Engineer: What surface does this minibinder cover on Imm1, an immunity protein from Lentzea?

Analyst: It lies along an exposed strand edge and the adjoining sheet, between a helix and an acidic loop. Every structure and outcome here is a model's prediction, untested by experiment.

Engineer: The target is MSELAREFLMYVHTRANDRSAKRECWSYTRGEVTLTLGLGPGVGFALWTDGGSEWITSGGTNEDPVTYETDEETTEDFPAGCEHPIEVIIGVLERFVEHEDRSSDVRWASFRAASTRE

The starting binder, our first template, is MSEEELRREAARYLKRARKSEKFREKLLEVAKKILNGEPVASKEPKLSRAQIIFAQAKKRGLPELLREVIRILEQ

Folding the sequences together gives this model.
Amino acid sequence: MSELAREFLMYVHTRANDRSAKRECWSYTRGEVTLTLGLGPGVGFALWTDGGSEWITSGGTNEDPVTYETDEETTEDFPAGCEHPIEVIIGVLERFVEHEDRSSDVRWASFRAASTRE
Amino acid sequence: MSEEELRREAARYLKRARKSEKFREKLLEVAKKILNGEPVASKEPKLSRAQIIFAQAKKRGLPELLREVIRILEQ
């Protein structure tokens, strides 16, 4: 595991332990993949972007769409079912940094499925 | 995202970079690393969406967009 990946993983752990955490996004880009983690109070989601396709965690706990801050002063809505316990989302990051794999321990759904890039 | 959408998003970030030196410096670092194929993580300030935009631009054969962003940020 690279030093950058270790530092990011430690940072994500710090954010995950903050019980008053606002819903915010943090991203790690390696190769052609960007893994974006939404981290909130005990919950989060993961978004996998590989240039032409976006996949988001699904089958989770939120019944309604949820709003996260994606950049300073910018928020976006994410679909119902995207949020999982934070420990699951940390596991997604661990799989990515160690194996460059999209985790099979959680369900994924196409995000912005109407893309013309298929 | 379409090329037009990528260019519009890049322009939004450039406009925001004119208002904050710290944001400009971090945005420049992210753009350079992505153009050069180097790993990058967004921490402070948050730049998750910009990372996605720049990575898509490079992947889709628009490295000139990243070069232009870098040129403008270095002015």

What do V40→I and A41→K do together in the binder's strand?

Analyst: They are predicted to destabilize the complex, and the variant cannot be placed reliably. In the template, V40 pairs its backbone with target T29, and A41 rests against target F8. Lysine may crowd that spot, but neither replacement is isolated.

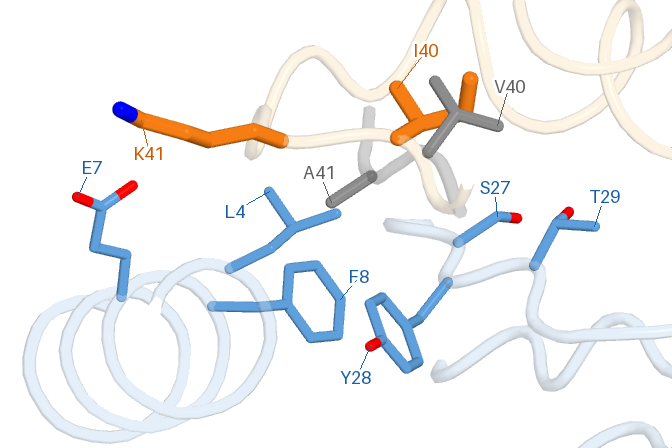
V40→I and A41→K overlaid on the template's pose near target F8 and T29, with old side chains gray, new ones orange and target residues blue. In every panel, a dashed line is a polar contact in that particular model; the text follows the consensus of the predictions, so the two can differ.

Engineer: What about E44→M, in the following loop?

Analyst: Computed binding goes down, and the pose becomes uncertain. E44 only grazes target Y11 and W26, so its contacts offer little explanation.

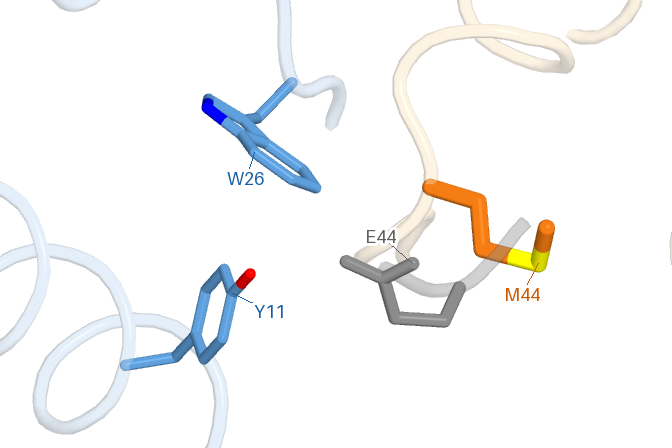
E44→M beside target Y11 and W26.

Engineer: And V40→F?

Analyst: Computed binding is about unchanged, so valine stays. Phenylalanine keeps the backbone hydrogen bond to target T29, suggesting room for a larger hydrophobic side chain.

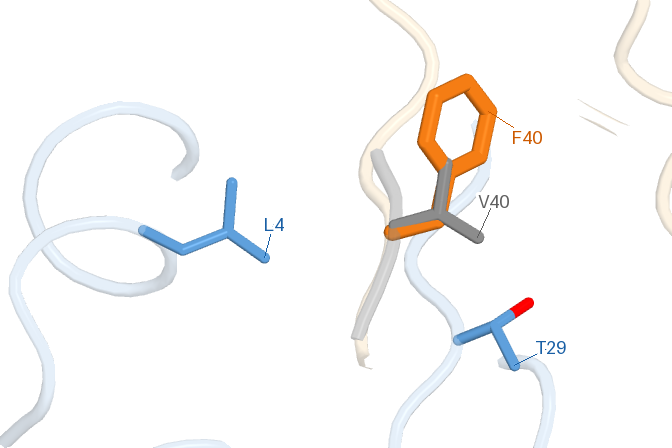
V40→F with target L4 and T29.

Engineer: How does Y13→F fare in the first helix?

Analyst: It is predicted to stabilize the complex, and this design becomes the template. Tyrosine touches and hydrogen-bonds to target D71, whereas phenylalanine, lacking the hydroxyl, hardly reaches it. That loss does not explain the gain, though it suggests the bond is dispensable.

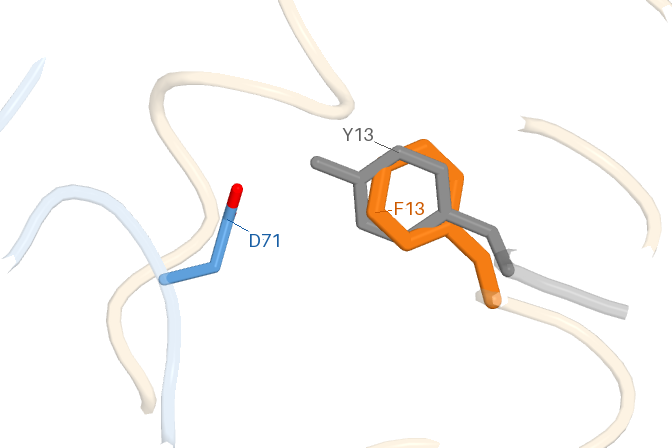
Y13→F near target D71.

Engineer: What happens with V40→Q?

Analyst: Computed binding falls sharply, leaving no trustworthy pose. Valine's bond to target T29 uses backbone atoms that glutamine also has. Since phenylalanine is tolerated, the position probably needs hydrophobic character, perhaps to support the strand.

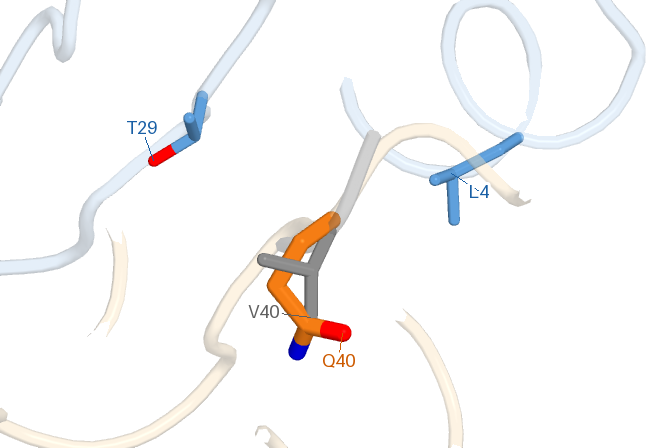
V40→Q alongside target L4 and T29.

Engineer: And A50→R, in the third helix?

Analyst: The prediction is a less stable complex. Alanine just brushes target D71, and arginine makes a salt bridge with it. However, the binder's loop contacts shift and E44 loses a hydrogen bond to target Y11, so accommodating arginine may cost more than the bridge returns.

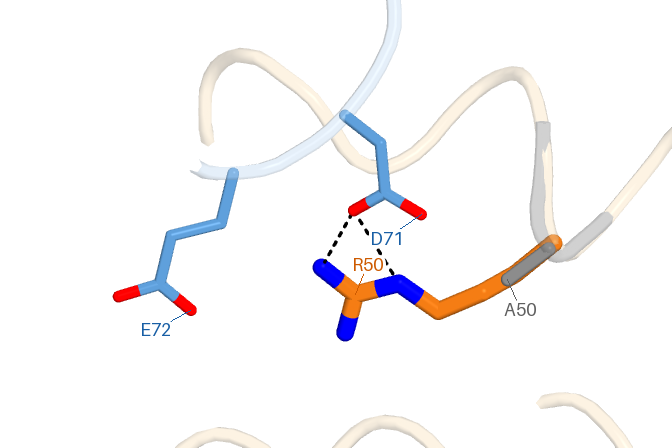
A50→R near target D71 and E72.

Engineer: What of two loop replacements, P39→D and G61→N?

Analyst: Computed binding holds roughly level, and neither is kept. Where proline makes little contact, aspartate gains a hydrogen bond to target Y28 and a salt bridge to target R30. Position 61 has no lasting contact either way. Losses elsewhere, including E44's bond to target Y11, may offset the gains.

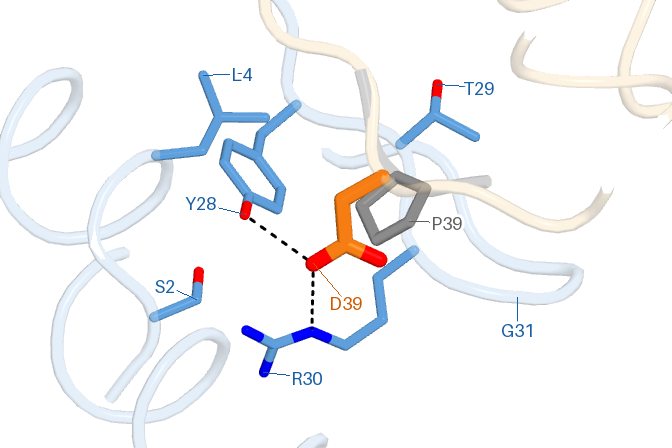
P39→D with target Y28, R30 and their neighbors.

Engineer: How about R12→Y with R16→D, in the first helix?

Analyst: The pair is predicted to destabilize the complex severely, and its placement is unreliable. R12 only skims target T74, but R16 hydrogen-bonds to the backbone of target E72 and forms a salt bridge with target E73. Aspartate could be repelled there, although the two effects cannot be separated.

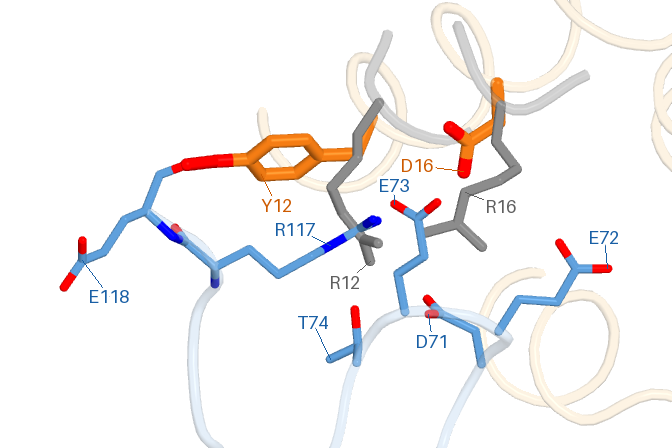
R12→Y and R16→D near target D71, E72, E73 and T74.

Engineer: What does E44→G do?

Analyst: Computed binding drops steeply, again without a dependable pose. In this template, E44 hydrogen-bonds to target Y11. Neither glycine's nor methionine's side chain can reproduce that bond, and glycine may also loosen the loop.

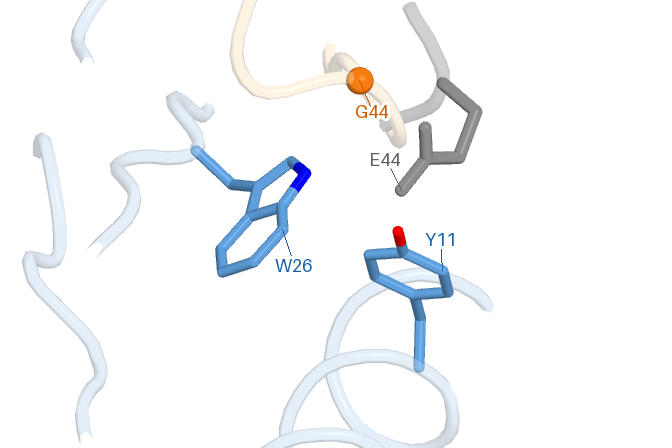
E44→G overlaid on the template's pose beside target Y11 and W26.

Engineer: And F23→Y, in the second helix, with P39→D?

Analyst: Together they are predicted to stabilize the complex greatly, and both enter the template. Tyrosine settles against target E72, which phenylalanine scarcely reaches, while aspartate lies against target R30. P39→D brings no net gain alongside G61→N, which hints at a role for tyrosine, but no design tests it alone.

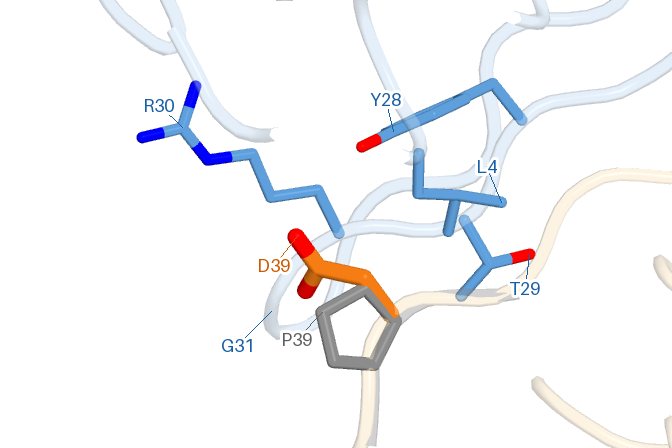
P39→D near target Y28, T29 and R30.

Engineer: What about P45→Q in the loop?

Analyst: Computed binding goes down. Proline's packing against target E72 gives way to a hydrogen bond, and binder E44 loses contact with target W26. Proline's rigidity may be worth more than the new bond.

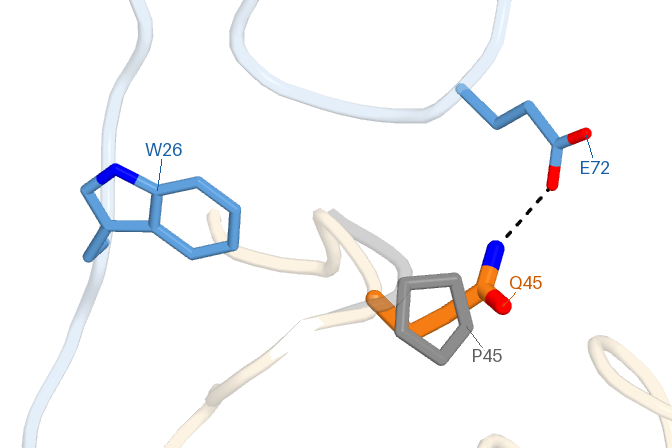
P45→Q with target W26 and E72.

Engineer: And S48→P, at the start of the third helix?

Analyst: A large destabilization is predicted. Serine hydrogen-bonds to target S27 and to the backbones of target C25, W26 and T70. Proline has neither a hydroxyl nor a backbone NH and retains only glancing contacts, which probably removes a central anchor.

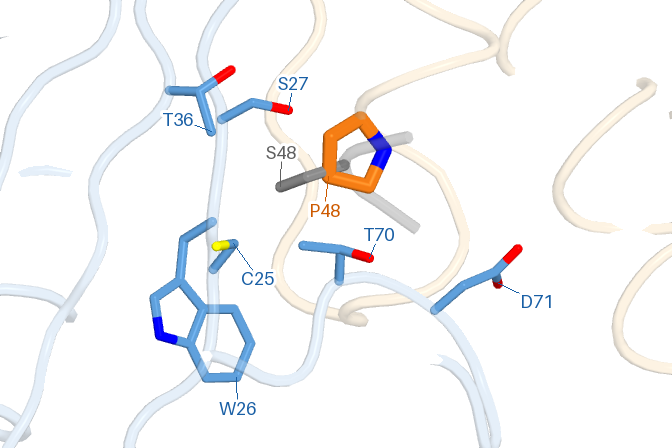
S48→P among target C25, W26, S27 and T70.

Engineer: How does Q51→K do, one turn along?

Analyst: Computed binding goes far down. Glutamine lies against target S27 and T29 and hydrogen-bonds to T29. Lysine bonds to S27 instead, while binder S42 loses a bond to that residue's backbone. A charge here may be poorly accommodated and compete with the binder's strand.

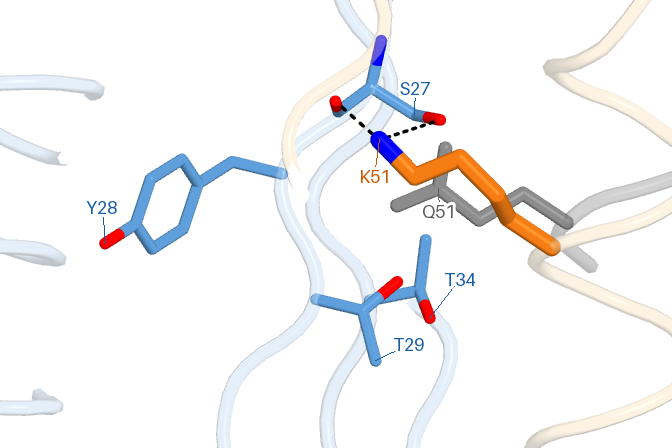
Q51→K beside target S27, Y28, T29 and T34.

Engineer: What about I34→V in the second helix with R49→S in the third?

Analyst: This design is predicted to destabilize the complex markedly. Valine loses isoleucine's faint contact with target T29. Serine hydrogen-bonds to target D71 but gives up arginine's salt bridge with target E76. That loss is a plausible cause, though the shorter residue at 34 could contribute.

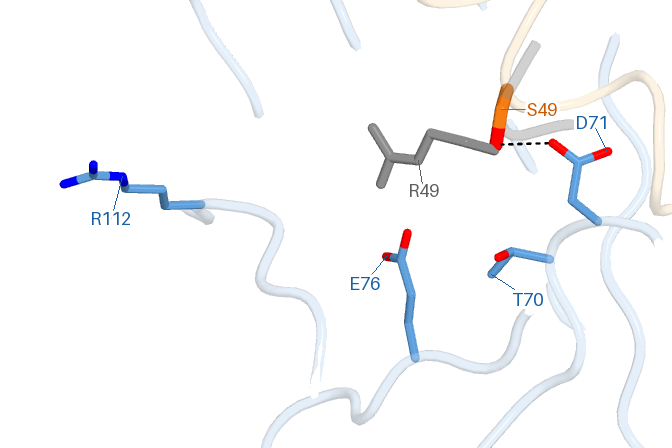
R49→S near target D71, E76 and R112.

Engineer: And K43→Y, just past the strand?

Analyst: There is little change in computed binding, so lysine remains. Both side chains rest against target F8 and Y11. Position 43 gains hydrogen bonds to target F8 and W26, but binder S42 loses its backbone pairing with target S27, possibly cancelling the benefit.

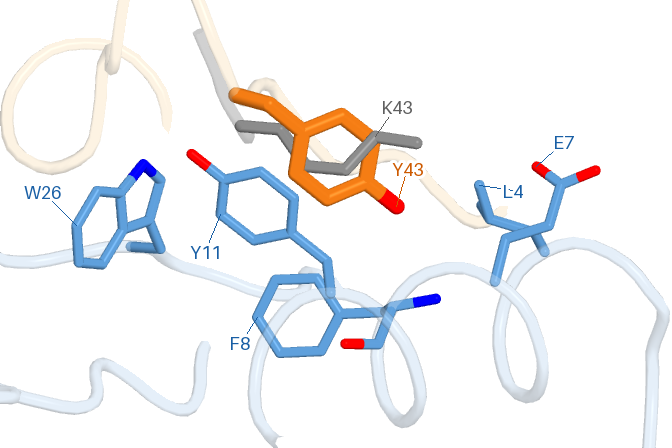
K43→Y with target F8, Y11 and W26.

Engineer: What does Q51→M give?

Analyst: Computed binding goes up, and methionine joins the template. It gives up glutamine's hydrogen bond to target T29 but lies across target S27, Y28 and T29, and binder I34 now meets T29 too. Given the lysine result, this spot seems to favor uncharged, nonpolar packing.

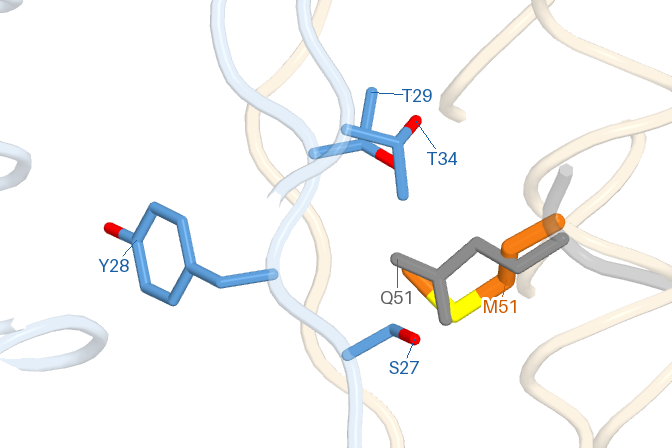
Q51→M with target S27, Y28, T29 and T34.

Engineer: And Q56→P, further along that helix?

Analyst: It is predicted to destabilize the complex. Glutamine covers target G51 and G52, whereas proline reaches only G51, and binder K59 loses its salt bridge with target D50. Proline probably distorts the helix.

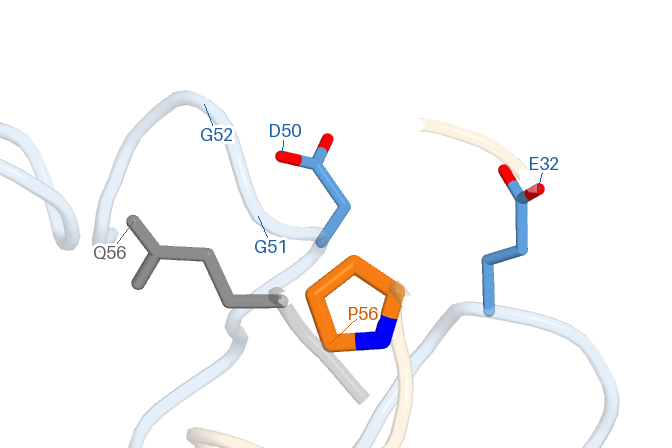
Q56→P near target D50, G51 and G52.

Engineer: How about P45→G?

Analyst: Computed binding declines. Glycine loses proline's contact with target E72 and only brushes target C25 and W26, while binder K46 loses packing against target E24 and W26. As with glutamine, the result suggests that proline holds the loop in shape.

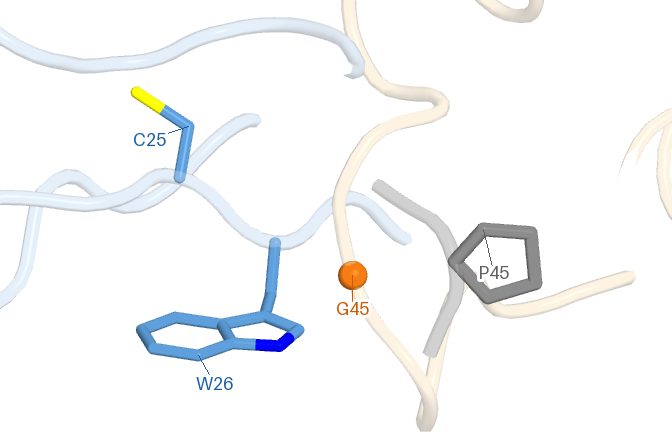
P45→G beside target C25 and W26, with the template overlaid on the new pose.

Engineer: What do D39→N and A41→G do?

Analyst: The complex is predicted to be less stable. Asparagine still touches target R30 but loses the salt bridge, along with the hydrogen bond to target Y28. Glycine removes the methyl group nestled among target L4, F8 and Y28. Either loss could be responsible.

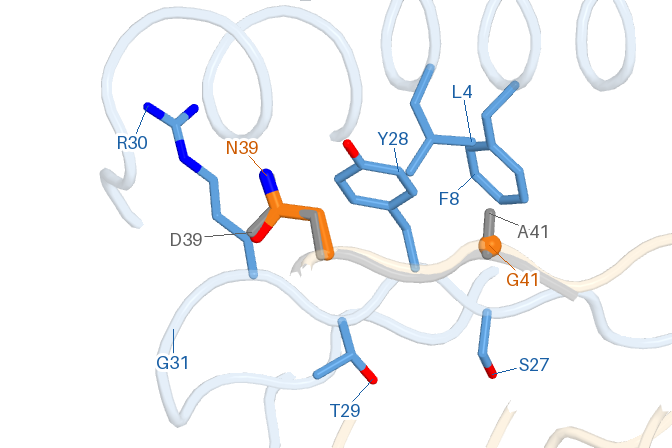
D39→N and A41→G near target L4, F8, Y28 and R30.

Engineer: Which design is best overall?

Analyst: The one carrying Y13→F, F23→Y, P39→D and Q51→M. Its computed binding is far above the start's, and its interface is modelled with confidence.

Its sequence is MSEEELRREAARFLKRARKSEKYREKLLEVAKKILNGEDVASKEPKLSRAMIIFAQAKKRGLPELLREVIRILEQ

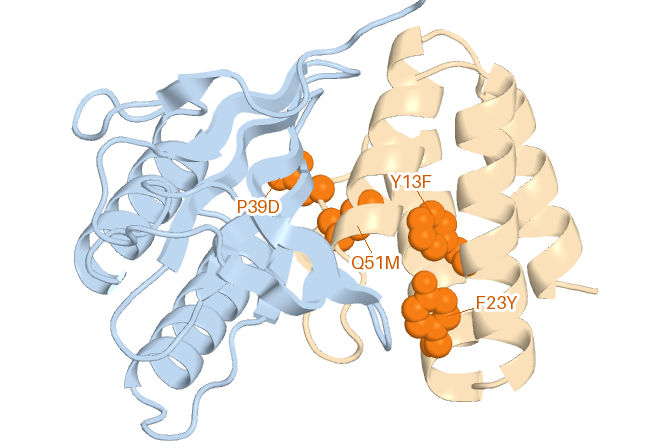
The final complex, with the target pale blue, the binder pale orange and side chains that differ from the start as orange spheres.

Engineer: So what does this target want from a binder?

Analyst: The predictions favor a short binder strand, with V40 and S42 pairing against target T29 and S27, a hydrophobic side chain at 40 and probably a small alanine at 41. Beside it, they favor serine at 48 for its hydrogen bonds and methionine at 51 for packing. In the binder's loop, glutamate at 44 and proline at 45 do better than their alternatives.

Binder R16, K46, R49 and K59 bring positive charge to the target's acidic patches, though none is tested alone. Phenylalanine is preferred to tyrosine at 13, and Y23 and D39 are favored as a pair, facing target E72 and R30.

The predictions argue against proline at 48 or 56, glycine at 44 or 45, glutamine at 40, arginine at 50 and lysine at 51. An extra hydrogen bond or salt bridge seems of little use when it disturbs the contacts around it.